A phenylalanine on a loop, with a tryptophan nearby and acidic residues on either side, marks this site on the chi subunit of DNA polymerase III from Pseudomonadota. Every structure and effect described here is computationally predicted, and no binding has been measured.

Target sequence: MTEIFFYQLERSRLEEALPSLLEKTLAKGWRALVKADTPEALEALDEALWTYRDESFLPHGTSGAEEPVLLSLSDEAPNGAAAAFLTPGTEMDAEAMKGFERCVLLFDQAGTADARERWKALKAEGFDVTYWRQDARGRWEKAG

Starting 63-residue minibinder: MSEEDLEILRKVKGKARDHQRYDKSPQATKNLIEFLEEEKKKTSDPRALKVINLALERLRARQ

The binder meets the site with two helices. Helix 1 lies against the target's Trp50 and offers basic side chains to the surrounding acids and backbone, while helix 3 covers the loop phenylalanine, target Phe57. The starting design serves as the current lead until a candidate improves on it.

The Met1Gly and Arg21Asn substitutions together are predicted to compromise affinity severely. In the current lead, binder Met1 rests on target Glu55, and Arg21 in helix 1 forms salt bridges with target Asp46 and Glu47. The candidate has no reliable bound position. Lost charge pairing is a plausible cause, but the two effects cannot be separated.

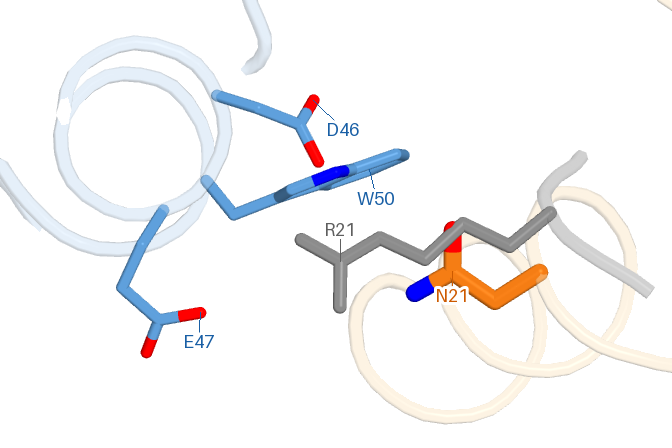
Arg21Asn beside target Asp46, Glu47 and Trp50, with the old side chain gray, the new one orange and target residues blue. In every panel, a dashed line is a polar contact in that particular model; the description keeps to bonds found in a majority of the models.

Arg17Gly with Arg62Leu seems to do little to predicted binding, and the lead stands. Glycine in helix 1 gives up a salt bridge to target Glu47 and most of the contact with Trp50, while leucine in helix 3 still meets target Glu66. New contacts, including a salt bridge from binder Lys24 to target Glu67, may compensate.

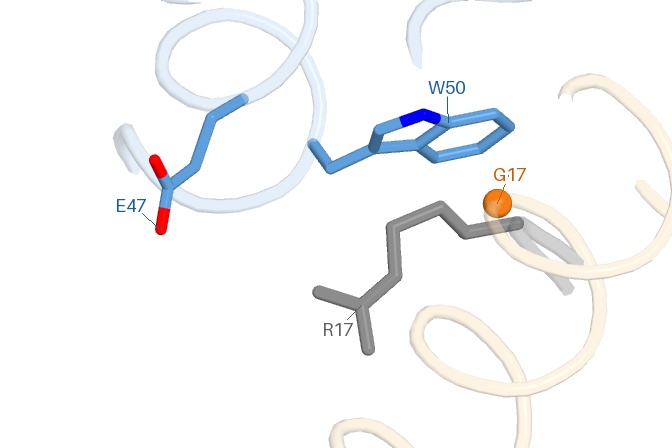
Arg17Gly beside target Glu47 and Trp50.

For modelled binding, Lys13Glu is very harmful. Binder Lys13, in helix 1, hydrogen bonds to the backbone of target Trp50, Arg53, Asp54 and Ser56. Glutamate cannot donate those bonds and brings negative charge to an acidic loop, which probably explains why no dependable complex emerges.

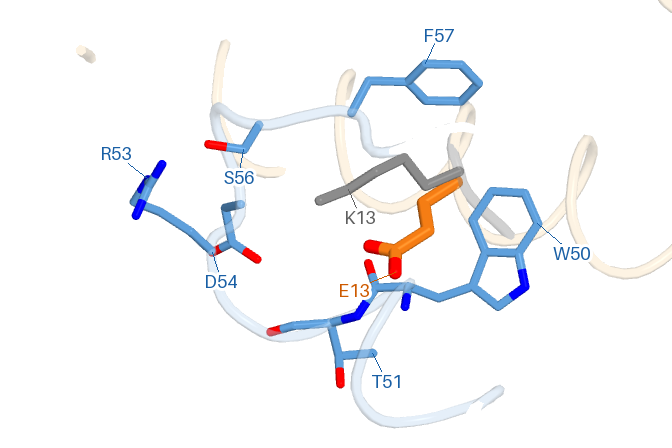
Lys13Glu laid onto the earlier pose, among target Trp50, Arg53, Asp54 and Ser56.

The Arg17Met and Leu54Arg substitutions lower predicted affinity. Methionine stays against target Trp50 but loses the Glu47 salt bridge. The new arginine in helix 3 reaches target Glu23 and the Phe57 backbone, yet binder Lys13 loses its packing against target Asp54 and Phe57. The added polar bonds apparently do not repay these losses.

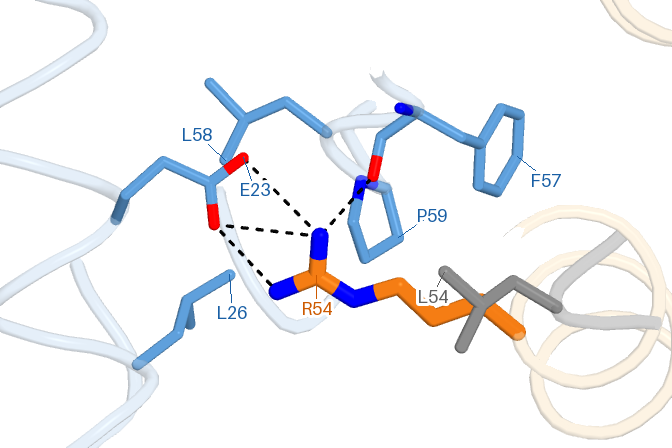
Leu54Arg near target Glu23, Phe57 and Pro59.

Lys13Gly with Arg62Met seems to hurt predicted binding badly, leaving the binder's placement uncertain. Glycine removes the side chain that bonds to the target backbone. That is the likelier cause, since binder position 62, beside target Glu66, has already accepted a hydrophobic residue.

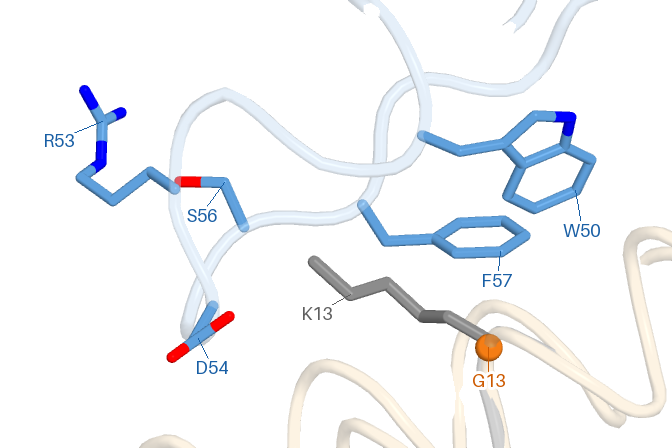
Lys13Gly laid onto the earlier pose, among target Trp50, Arg53, Asp54 and Ser56.

For predicted binding, Arg62Asn is inconsequential and is not kept. Asparagine lies against target Glu66 much as arginine does, suggesting that this contact at the end of helix 3 does not require a charge.

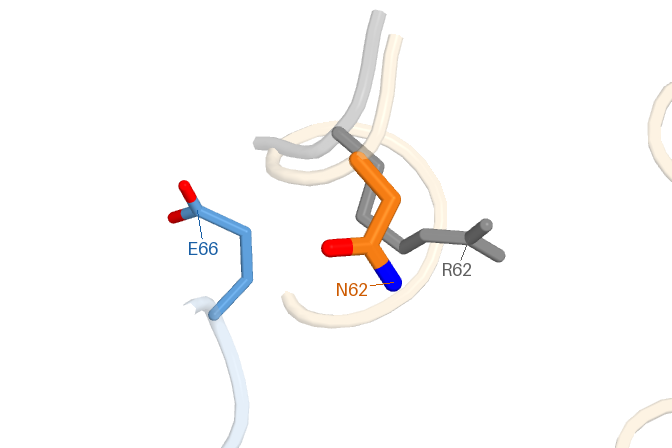
Arg62Asn beside target Glu66.

The Arg21Tyr substitution compromises computed affinity. Tyrosine hydrogen bonds to target Asp46 and Trp50 and leans on the tryptophan, but the salt bridges to Asp46 and Glu47 are gone. This acidic stretch of target helix appears to prefer a positive partner to a neutral ring.

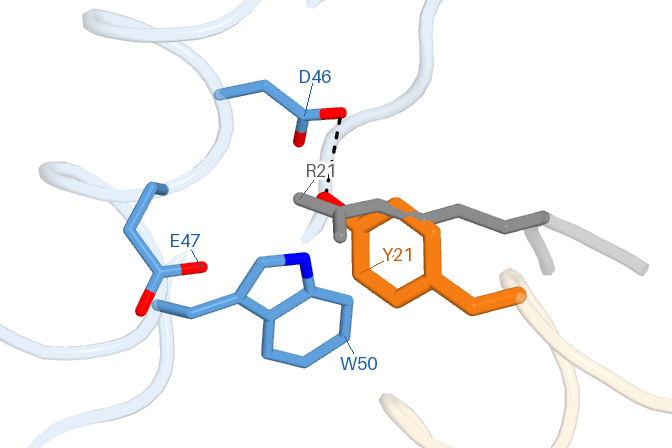
Arg21Tyr beside target Asp46, Glu47 and Trp50.

Leu9Asp with Gln20Met is predicted to hurt binding greatly. In the current lead, these helix 1 positions touch target Glu55 and Gly61 respectively, whereas the candidate cannot be placed with confidence. Repulsion between the new aspartate and target Glu55 is plausible, though methionine may contribute.

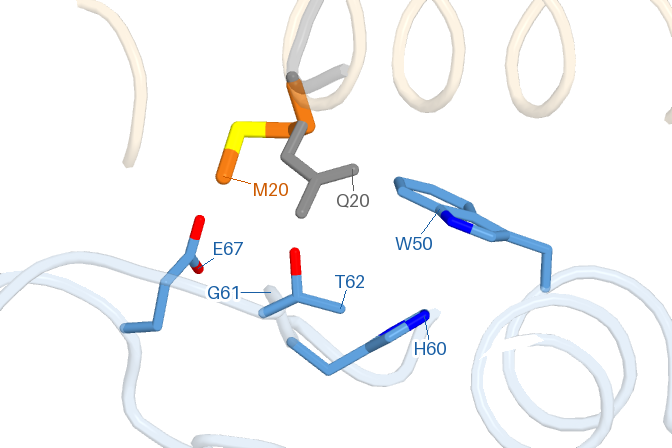
Gln20Met laid onto the earlier pose, near target Trp50, His60 and Gly61.

For modelled binding, Arg58Trp is highly beneficial, and this candidate becomes the current lead. Arginine in helix 3 lies against target Phe57 and Pro59 and forms a salt bridge with Glu67. Tryptophan keeps that packing, extends it to target Trp50 and hydrogen bonds to Glu67. Its broad ring probably suits this nonpolar cluster, with the indole NH still serving the neighboring acid.

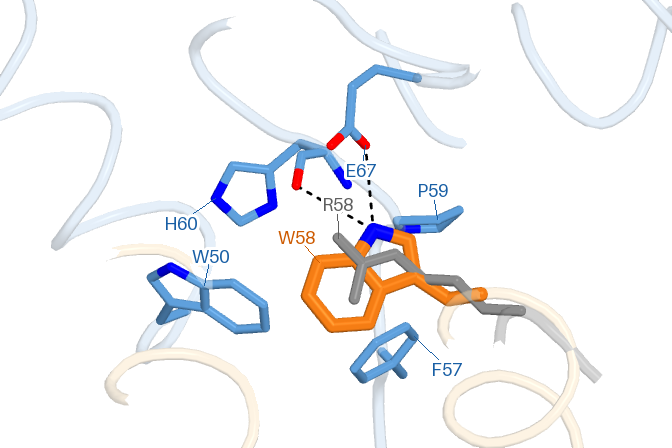
Arg58Trp among target Trp50, Phe57, Pro59 and Glu67.

The Met1Gln and Arg47Lys substitutions leave predicted affinity about the same, and neither is kept. Glutamine lets go of target Glu55, while lysine forms a salt bridge with that acid, which binder Arg47 only grazes. Any gain may be offset as binder Asp45 approaches the same negative charge and binder Trp58 loses its bond to target Glu67.

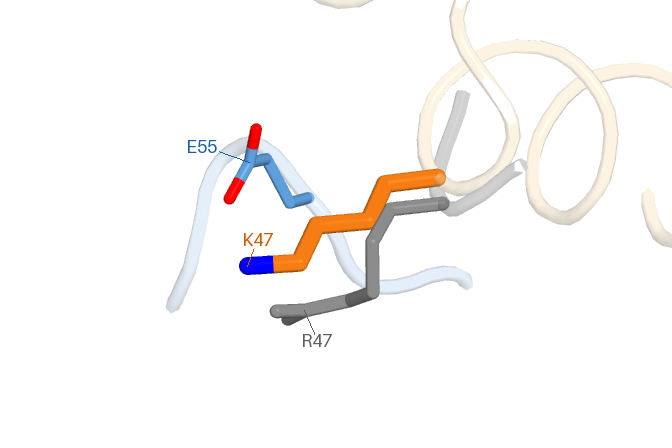
Arg47Lys beside target Glu55.

Lys13Tyr with Val51Leu seems to hurt modelled binding severely, and no trustworthy bound arrangement results. Tyrosine is unlikely to reproduce the backbone bonds made by lysine's compact ammonium group. Leucine in helix 3 may also crowd target Glu55 and Ser56, where valine sits in the current lead.

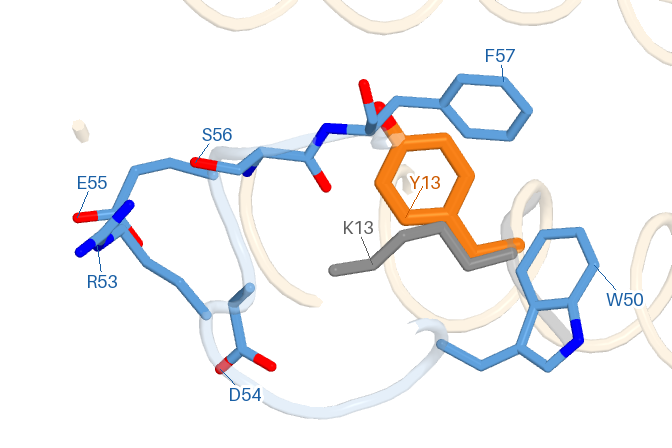
Lys13Tyr laid onto the earlier pose, near target Trp50, Arg53, Asp54 and Ser56.

For predicted binding, Lys50Glu with Arg62Lys is beneficial, and both join Trp58 in the current lead. Binder Arg62 by now pairs with target Glu67, whereas lysine pairs with both Glu66 and Glu67. Binder position 50 has no steady target contact before or after. The wider charge pairing is the visible explanation, although neither substitution is tested alone.

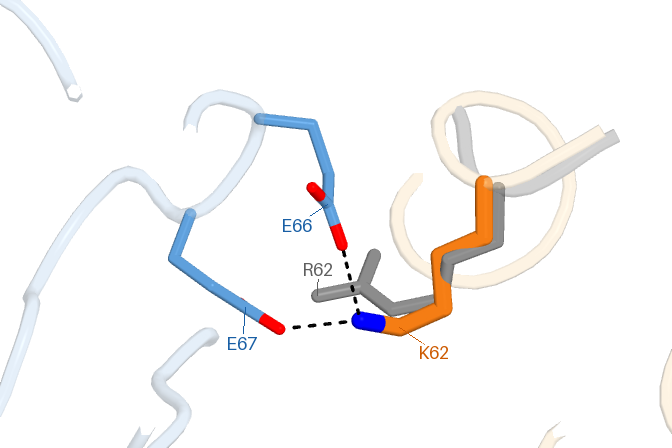
Arg62Lys beside target Glu66 and Glu67.

The Leu6Glu and Arg17Phe substitutions sharply compromise predicted affinity. Phenylalanine retains contact with target Trp50 but cannot pair with Glu47. Glutamate replaces a leucine that brushes target Asp54, and binder Arg10 loses its salt bridge to that aspartate. Since an earlier candidate tolerates glycine at binder position 17, losing arginine seems an incomplete explanation, and the added acid or the ring's bulk may matter.

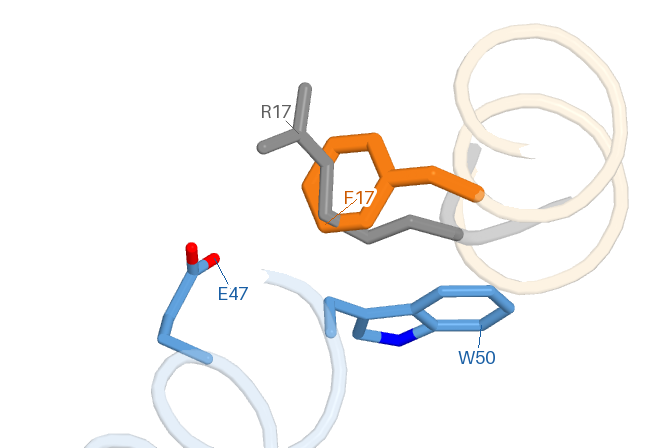
Arg17Phe beside target Glu47 and Trp50.

Gln20Trp with Trp58Asn is expected to hurt binding greatly. The new tryptophan in helix 1 gives up glutamine's bond to target Asp46 and reaches target Trp50, Phe57, Pro59 and Glu67, while asparagine keeps only the Phe57 contact. Touching the same residues from the other helix apparently does not replace the fit of binder Trp58.

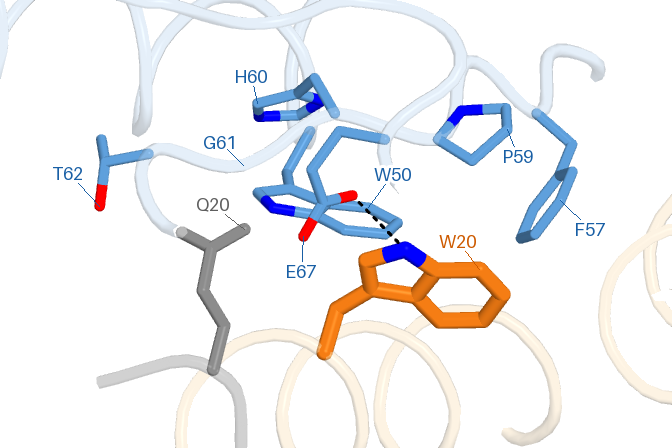
Gln20Trp among target Trp50, Phe57, Pro59 and Glu67.

For computed binding, Trp58Tyr with Lys62Arg is very harmful. Tyrosine retains the hydrogen bonds to target His60 and Glu67, but trades contact with Trp50 for Pro68. Arginine loses the salt bridge to target Glu66. Both losses may count, and an aromatic ring at binder position 58 appears insufficient in itself.

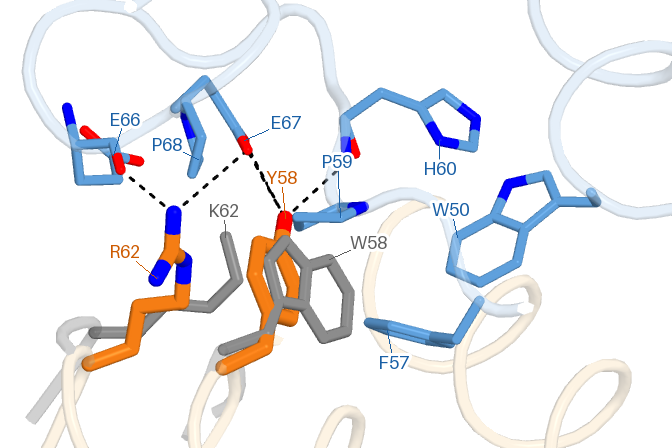
Trp58Tyr and Lys62Arg near target Trp50, Phe57, Pro59, Glu66, Glu67 and Pro68.

The Val51Ala and Leu54Val substitutions boost predicted affinity, and both enter the current lead. Alanine largely withdraws from target Glu55 and Ser56, and binder position 54 shifts from target Phe57 to Pro59. Meanwhile binder Leu6, Val12 and Lys13 gain packing against target Asp54, Phe57 and Trp50 respectively. Smaller side chains on helix 3 may let helix 1 settle more closely, although binder Gln20 loses contacts.

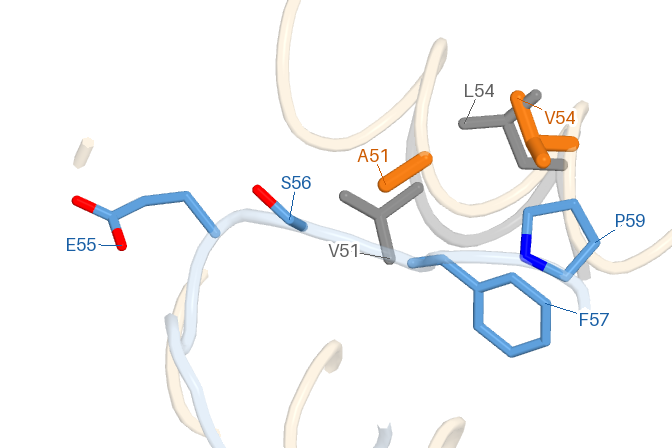
Val51Ala and Leu54Val beside target Glu55, Ser56, Phe57 and Pro59.

The Ala55Leu change seems to hurt predicted binding. Either side chain meets target Phe57 from helix 3, but with leucine, binder Val12 and Ala16 lose contact with that ring. The extra bulk probably holds helix 1 away.

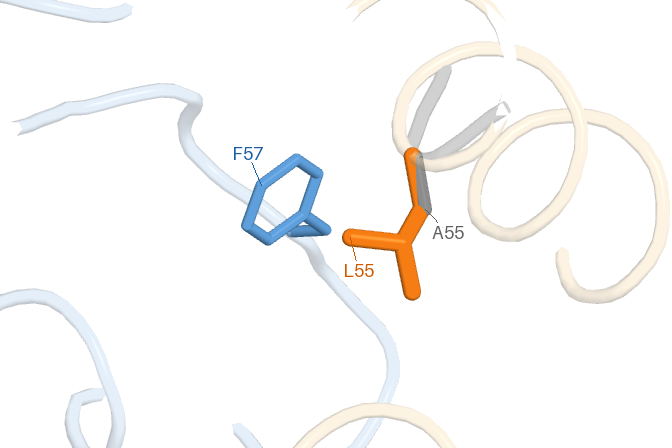
Ala55Leu beside target Phe57.

The best design overall carries Lys50Glu, Val51Ala, Leu54Val, Arg58Trp and Arg62Lys. It is predicted to bind far better than the starting design, with a confidently modelled interface.

Final sequence: MSEEDLEILRKVKGKARDHQRYDKSPQATKNLIEFLEEEKKKTSDPRALEAINVALEWLRAKQ

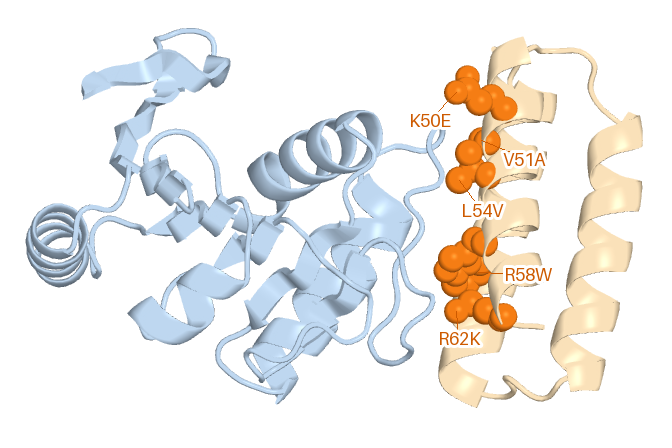
The final complex, with the target pale blue, the binder pale orange and side chains that differ from the start as orange spheres.

The predictions favor a binder built around Lys13, which bonds to the backbone of the target's acidic loop, and Trp58, which spans target Trp50, Phe57 and Pro59 while bonding to Glu67. Every candidate that replaces either fares far worse, although only Lys13Glu does so in isolation. Near target Phe57, they favor small nonpolar side chains on helix 3, with Ala51 and Val54 as a pair and Ala55 left alone, probably making room for binder Val12 and Ala16.

Around that core, the predictions favor positive side chains, with binder Arg10 facing target Asp54, Arg21 facing the acidic target helix (Glu43 in the final complex), and Lys62 facing target Glu66 and Glu67. Binder Arg17 pairs with target Glu47 but appears less essential. They argue against tyrosine at binder position 21, extra bulk at 55 and moving the tryptophan from 58 to 20. Acids at binder positions 6 and 9, near target Asp54 and Glu55, also look best avoided, though that evidence comes only from paired substitutions.